# Designing a minibinder against a tRNA pseudouridine synthase

The target is a tRNA pseudouridine synthase from Cyanophyceae.

Target sequence: MANNQTLLQRVALVIQYQGTNFHGWQRQPNQRTVQEEIENTISSVINKPVTLHGAGRTDAGVHAAAQVAHFDVSGPIPAHKWATILNSRLSNDILIRGSKKKSKILSLL

Starting binder sequence: MLGFREEAERVIGYLFEDERDRARFRRLADGYLAEAERLYRAATSPEEKERYAAEGRRRLDAFYDAMQRELQ

Predicted complex (target, then binder):
């Protein structure tokens, strides 16, 4: 057990995206996906890999108005600042509408 | 385009565990959406309906911005 009491925070995101140039939400090998773009952007900020967990339906439609998702992160960035940080780095077809500390987890499946 | 309230409910339910918080932000969302619903219902042409649906989207987005400010 190497964890030294650094706390992980769960950060929830509200994500709007235009799916025209993406092969859907779910990360897939060799495909541009919304999940991968956001994960890569978070990872570029914290210099560590991260997994973004989508909640609810990943619609078959071309665009998502409000996809909800979360990730777990340690470090000094307050949960509510992530929206601003991510929006400054993400392409213009993804917009983070909100970010918040989340203390309760619903099952992913 | 009439799923704005359902969208807000889904987002609020995911973000907040406490029913008081959910009710508070539900009321906030209603305040942003009520006018857009009235305008859409009053619209008389497909062009007007499309315009007021876009207004509804802008109002819902403004709700998310207001919600985010309160979370800081």
């Amino acid at each position: 057990m190497a964890n030294n009491q650094t706390l992980l925070q769960r950060v929830a995101l509200v994500i709007q995206y235009q799916g025209t140039n993406f092969h859907g939400w779910q990360r897939q090998p060799n495909q541009r996906t919304v999940q991968e773009e956001i994960e890569n952007t978070i990872s570029s900020v914290i210099n560590k890999p991260v997994t973004l967990h989508g909640a609810g339906r990943t619609d078959a439609g071309v665009h998502a108005a409000a996809q909800v998702a979360h990730f777990d992160v340690s470090g000094p960035i307050p949960a509510h600042k992530w929206a601003t940080i991510l929006n400054s780095r993400l392409s213009n077809d993804i917009l983070i509408r909100g970010s918040k500390k989340k203390s309760k987890i619903l099952s992913l499946l | 385009m009439l799923g704005f309230r359902e969208e807000a409910e889904r987002v609020i339910g995911y973000l907040f565990e406490d029913e008081r918080d959910r009710a508070r932000f539900r009321r906030l969302a209603d305040g942003y959406l009520a006018e857009a619903e009235r305008l859409y219902r009053a619209a008389t042409s497909p062009e007007e309906k499309e315009r007021y649906a876009a207004e509804g989207r802008r109002r819902l987005d403004a709700f998310y911005d207001a919600m985010q400010r309160e979370l800081q």

Every structure here is computed rather than measured, and every effect on binding is likewise a prediction.

## Helices 1 and 3

What happens when the binder's helix 1 takes the edit V11N? The design ranks worse, and the starting sequence remains the incumbent, the best design so far. V11 rests against the target's V14 and V68, whereas the variant cannot be placed on the target with confidence. Asparagine is close to valine in size, but its polar amide is probably a poor neighbour for two hydrophobic side chains.

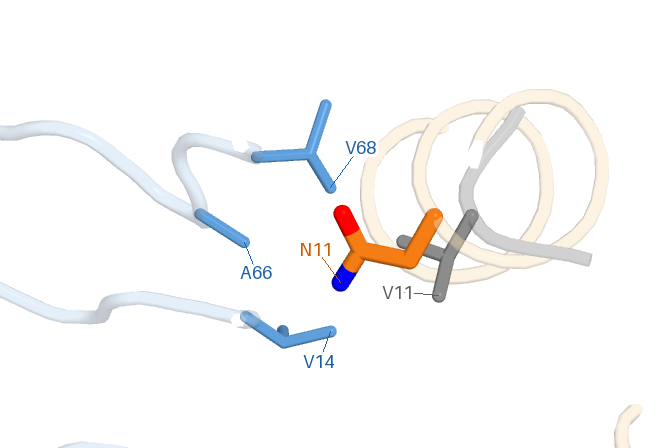
V11N is shown near target V14, A66 and V68, with the old side chain gray, the new one orange and target residues blue. The close-ups each come from a single predicted structure, whose polar contacts are dashed; the text goes by what most predictions agree on, which may be fewer bonds.

Does R57K, which exchanges one positive residue for another on helix 3, make a difference? Predicted binding is about the same, so the incumbent stays. The arginine only grazes target A65, and the lysine finds no lasting partner. Binder Y14 and Q68 gain hydrogen bonds to the target backbone at H53 and R97, respectively, but extra contacts need not lift a design.

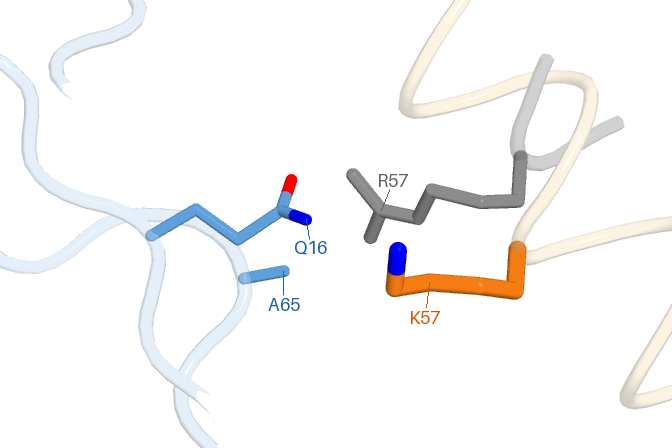
R57K is shown with target Q16 and A65.

What if Y14K on helix 1 comes together with D61E and D65Q on helix 3? This variant is expected to be a far weaker binder and is dropped. In the incumbent, Y14 lies against target A55, V68, A69 and K102 and hydrogen bonds to H70, while binder D61 and D65 form salt bridges with target R97. The variant has no reliable placement. Losing an aromatic ring or a negative charge could each be costly, but this round cannot separate the edits.

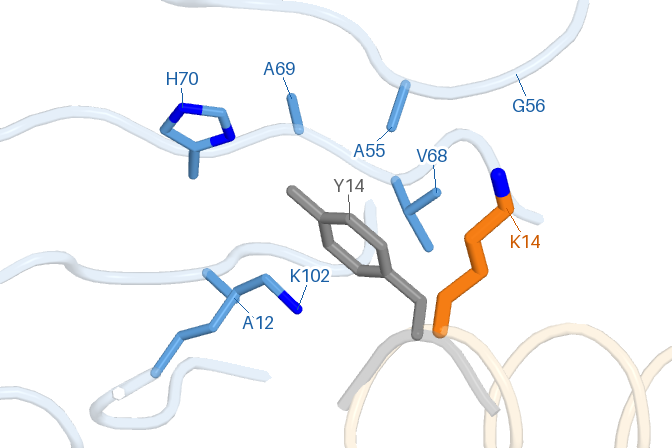
Y14K is laid onto the earlier design's pose, near target A55, V68, H70 and K102.

How does Y14W fare as a single edit? It ranks far worse. Tryptophan keeps the position aromatic, yet no convincing bound arrangement emerges. Its double ring may be too bulky for the space beside target A55, V68 and A69, and it has no hydroxyl to offer target H70.

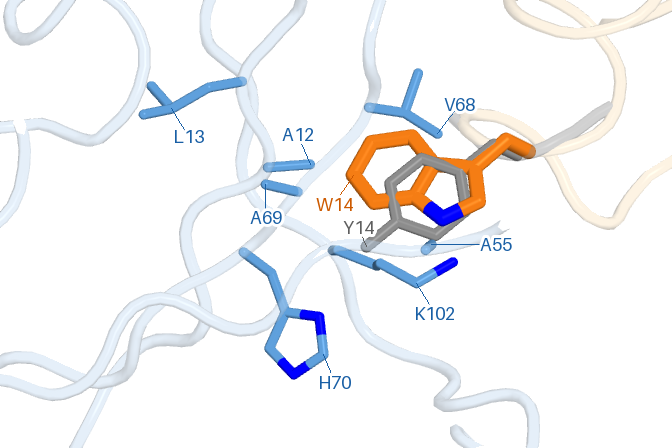
Y14W is laid onto the earlier design's pose, among target A55, V68, A69 and H70.

## Helix 2 and the face of helix 1

What does R41A do on the binder's helix 2? It is predicted to improve binding, and the variant becomes the incumbent. Neither arginine nor alanine keeps contact with the target here, although binder D61 gains a hydrogen bond to target Q16. Alanine favors helices and might steady the fold, but no contact at the edited position explains the gain.

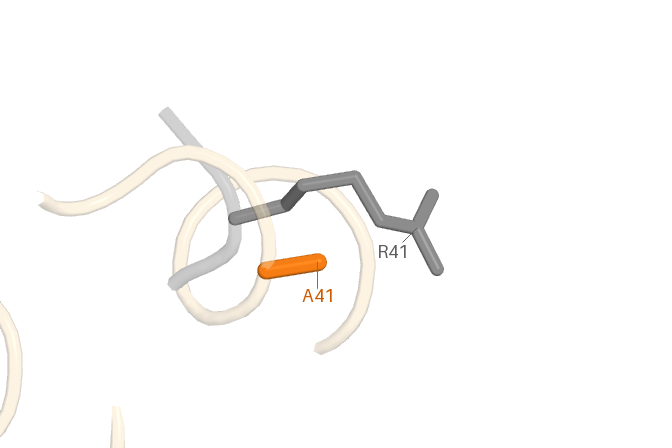
R41A is shown with the old binder laid onto the new pose and no target residue near enough to draw.

With A41 carried forward, what comes of R10Y and V11R on helix 1, plus Q72Y at the binder's tail? The combination is predicted to bind far worse. Beforehand, R10 hydrogen bonds to the backbone of target A66, V11 leans on target V14, and Q72 meets target H80. Afterwards, the binder's position is uncertain. A long, charged arginine at a hydrophobic contact is a plausible culprit, though any of the edits could contribute.

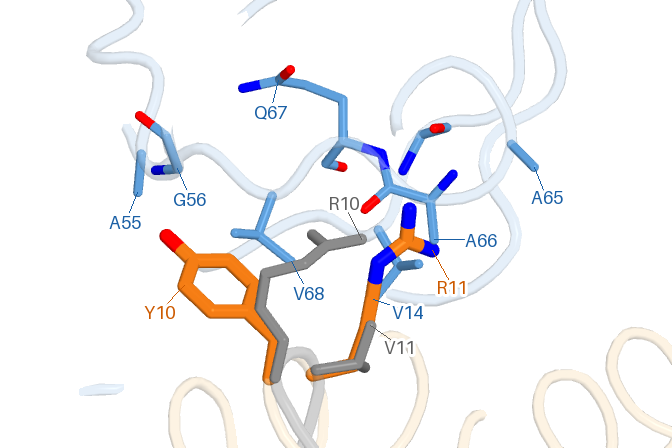
V11R and R10Y are laid onto the earlier design's pose, near target V14, A66 and V68.

How does Y14W behave now that the binder carries A41? Again it is expected to hurt greatly. The incumbent's tyrosine nestles among target A12, A55, V68 and A69 and hydrogen bonds to both the side chain and backbone of H70. With tryptophan, no dependable complex is found. The same result in both backgrounds suggests a local problem of fit.

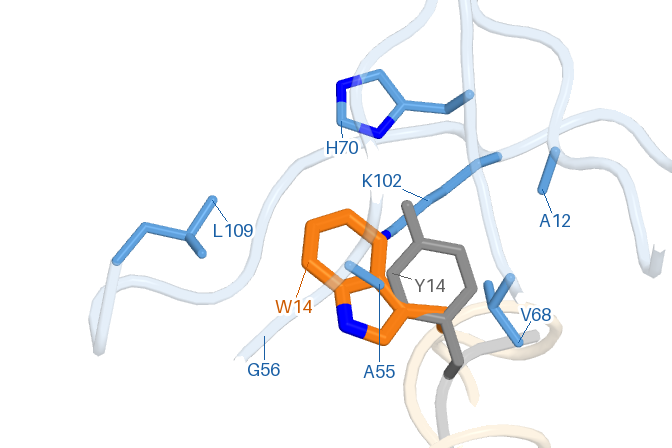
Y14W is shown with target A12, A55, V68, H70 and K102.

## Around the target's A66 and R97

What follows when Y64L replaces a ring on helix 3 with an aliphatic side chain? The design ranks worse. Leucine retains the tyrosine's contacts with target A66 and R97 and even adds A65. Other contacts are traded: some appear, but binder V11 leaves target V14, and the hydrogen bonds from binder D61 to target Q16 and from binder Q68 to target H80 disappear. The edit may subtly change how the helices sit.

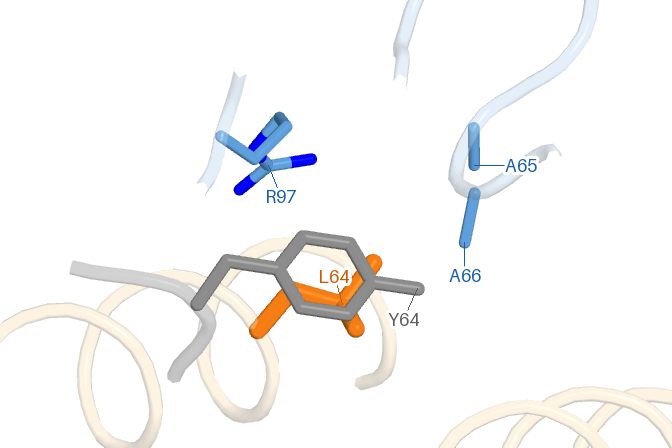
Y64L is shown beside target A65, A66 and R97.

And Y64F, which removes only the hydroxyl? It too is predicted to bind worse, so Y64 stays. Phenylalanine still lies against target A66 and R97, but despite gains elsewhere, the same hydrogen bonds to target Q16 and H80 are lost. Both replacements lack the hydroxyl, which suggests that it matters, although no hydrogen bond from it to the target is seen.

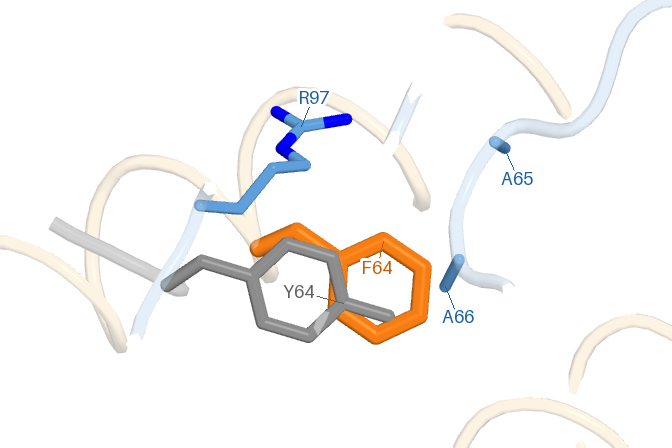
Y64F is shown beside target A65, A66 and R97.

One residue along helix 3, what is the effect of D65H? It is predicted to impair binding severely. The aspartate forms a salt bridge with target R97, whereas histidine makes no persistent contact, and binder D61 also loses its bond to target Q16. Histidine is mostly uncharged at neutral pH, so it probably cannot stand in for a carboxylate facing arginine.

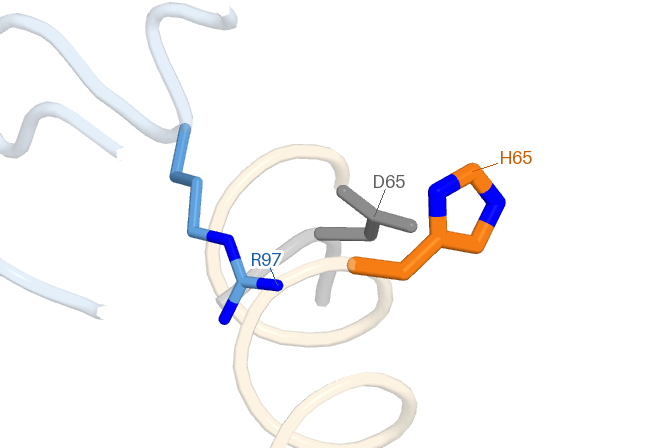
D65H is shown with target R97.

Suppose R10D reverses a charge on helix 1: how does the design respond? It ranks far worse. The arginine's hydrogen bond to the backbone of target A66 vanishes with nothing in its place, as does the bond from binder D61 to target Q16. Arginine is a long hydrogen bond donor and aspartate a short acceptor, so reach, bonding ability and charge could all be involved.

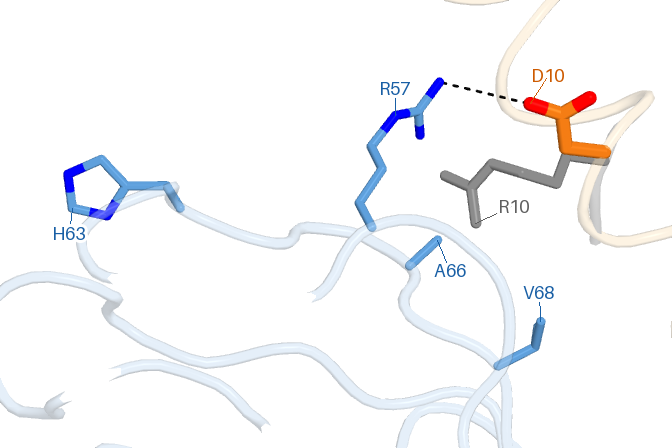
R10D is shown with target R57, H63, A66 and V68.

What about D61S, which puts a small, neutral polar residue on helix 3? The result is expected to be a weaker binder, and the incumbent stands. Serine hydrogen bonds to target R97 through both backbone and side chain. It gives up the aspartate's salt bridge and close packing with that arginine, along with the bond to target Q16. A neutral hydrogen bond seems insufficient compensation.

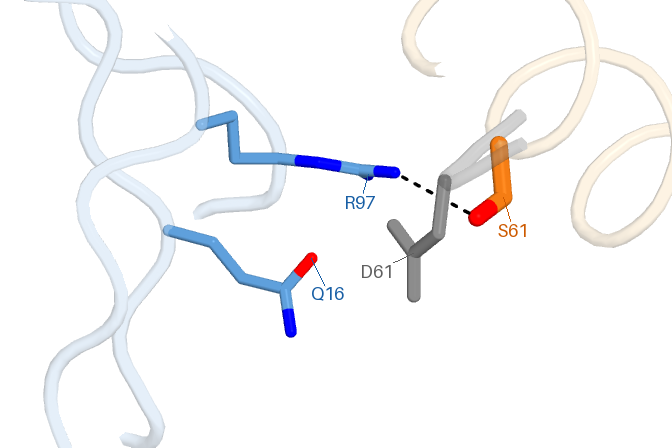
D61S is shown with target Q16 and R97.

## The end of helix 1 and the nearby loops

Does it matter if L15I moves the branch point of a side chain at the end of helix 1? Yes, the edit is expected to hurt. Isoleucine keeps the leucine's contacts with target V14 and K100 and adds A12, but the backbone hydrogen bond to K100 is gone. Among other shifts, binder D61 loses its bond to target Q16 and its backbone bond to target R97. Branching next to the main chain may disturb the seating of this helix end.

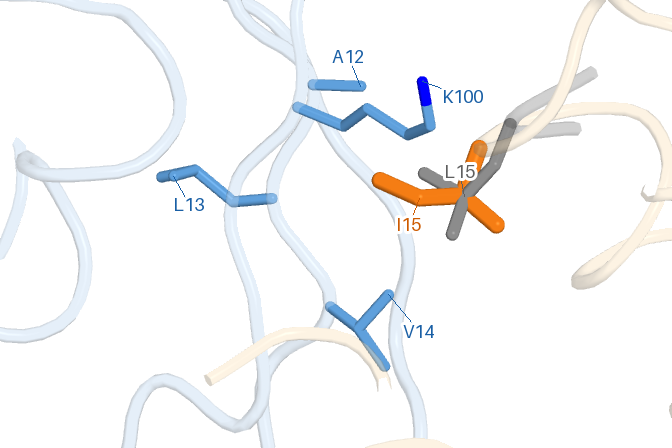
L15I is shown among target A12, L13, V14 and K100.

What does L15M do at the same position? The design ranks better and becomes the incumbent, carrying both A41 and M15. Methionine reaches target A12 and L13 as well as V14 and K100, and it preserves the backbone hydrogen bond to K100, although binder Y64 slips away from target R97. An unbranched, flexible chain can probably fill this surface without displacing the backbone.

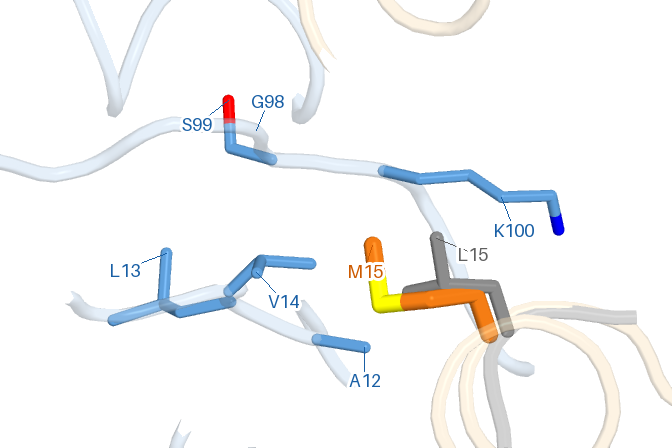
L15M is shown among target A12, L13, V14, S99 and K100.

In the loop after helix 1, what does shortening an acid with E17D bring? The ranking is essentially unchanged, and E17 is retained. Both acids form a salt bridge with target K102, and aspartate adds hydrogen bonds to the backbone and side chain of target S103. The shared charge may be what counts, with the added bonds merely replacing bonds to water.

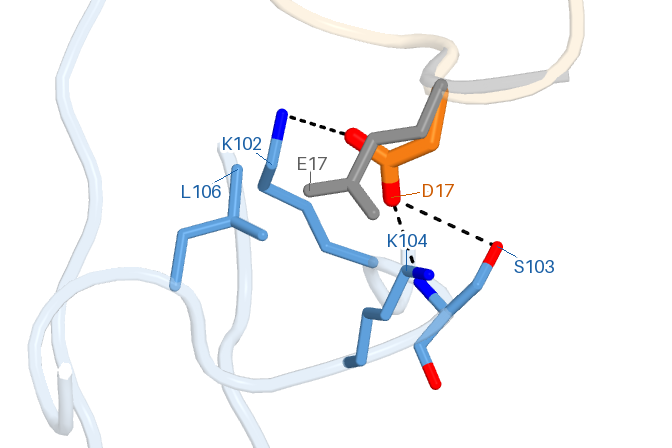
E17D is shown with target K102, S103 and K104.

Back on helix 1, how does Y14N compare with the incumbent? It is predicted to bind far worse. Asparagine holds on to target V68 and keeps the backbone hydrogen bond to K102, but it loses the target's A12, A55, A69 and H70. The binder shifts, and its M15 now touches target V68. Taken with tryptophan, this suggests that the site needs tyrosine's particular size and hydroxyl placement.

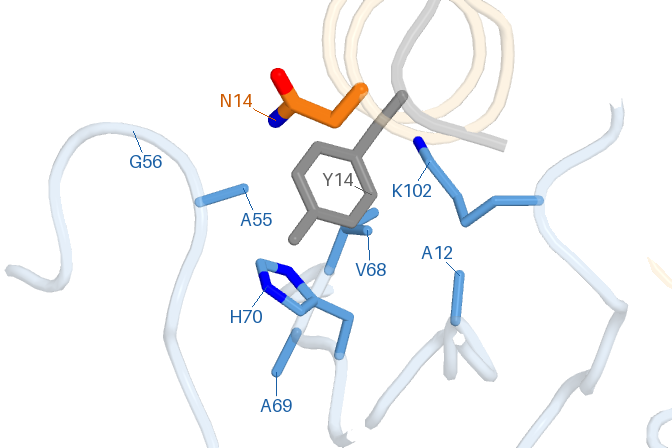
Y14N is shown among target A12, A55, V68, A69, H70 and K102.

What happens when M1S and L2F at the binder's N terminus join D21E on helix 2? Together they are expected to help, and all are kept. Positions 1 and 2 have no lasting contact with the target before or after, and E21 just brushes target K100. Elsewhere, binder E7 gains a hydrogen bond to the backbone of target A66, and Y64 settles against target V14 and R97. The benefit may be indirect, and no single edit can take the credit.

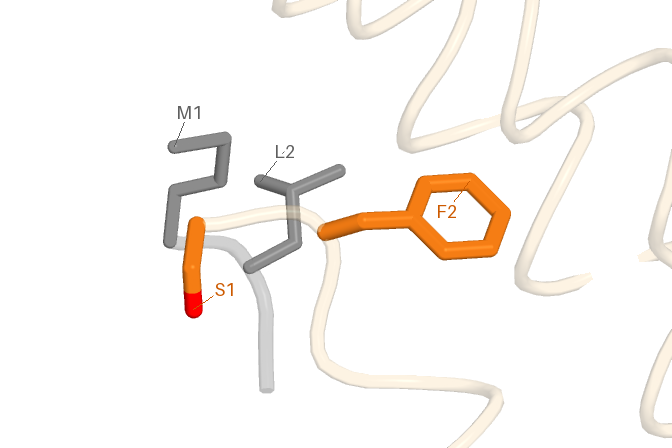
M1S and L2F are shown with no target residue close enough to draw.

## The whole interface

That variant is the best design overall. It carries M1S, L2F, L15M, D21E and R41A, ranks far better than the start, and has a confidently predicted interface.

Final binder sequence: SFGFREEAERVIGYMFEDERERARFRRLADGYLAEAERLYAAATSPEEKERYAAEGRRRLDAFYDAMQRELQ

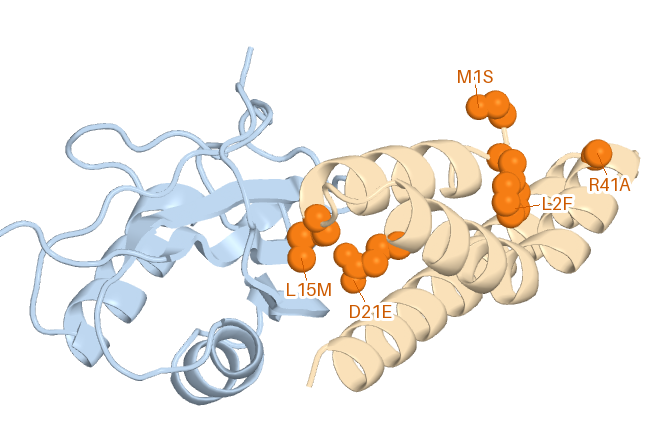
The final complex is shown with the target pale blue, the binder pale orange and the side chains that differ from the start as orange spheres.

So what does this target want from a binder? On helix 1, the predictions favor tyrosine at position 14, with its ring among target A12, A55, V68 and A69 and a hydrogen bond to H70. Around it they favor a small hydrophobic residue at 11, a flexible methionine at 15, and an arginine at 10 that reaches the backbone of target A66. In the following loop, either acid at 17 can pair with target K102.

On helix 3, the predictions favor aspartates at 61 and 65 to meet target R97, with tyrosine at 64 preferred over phenylalanine or leucine. They argue against neutralizing either aspartate, reversing the charge at 10, putting a polar residue at 11, using tryptophan or asparagine at 14, or branching next to the backbone at 15.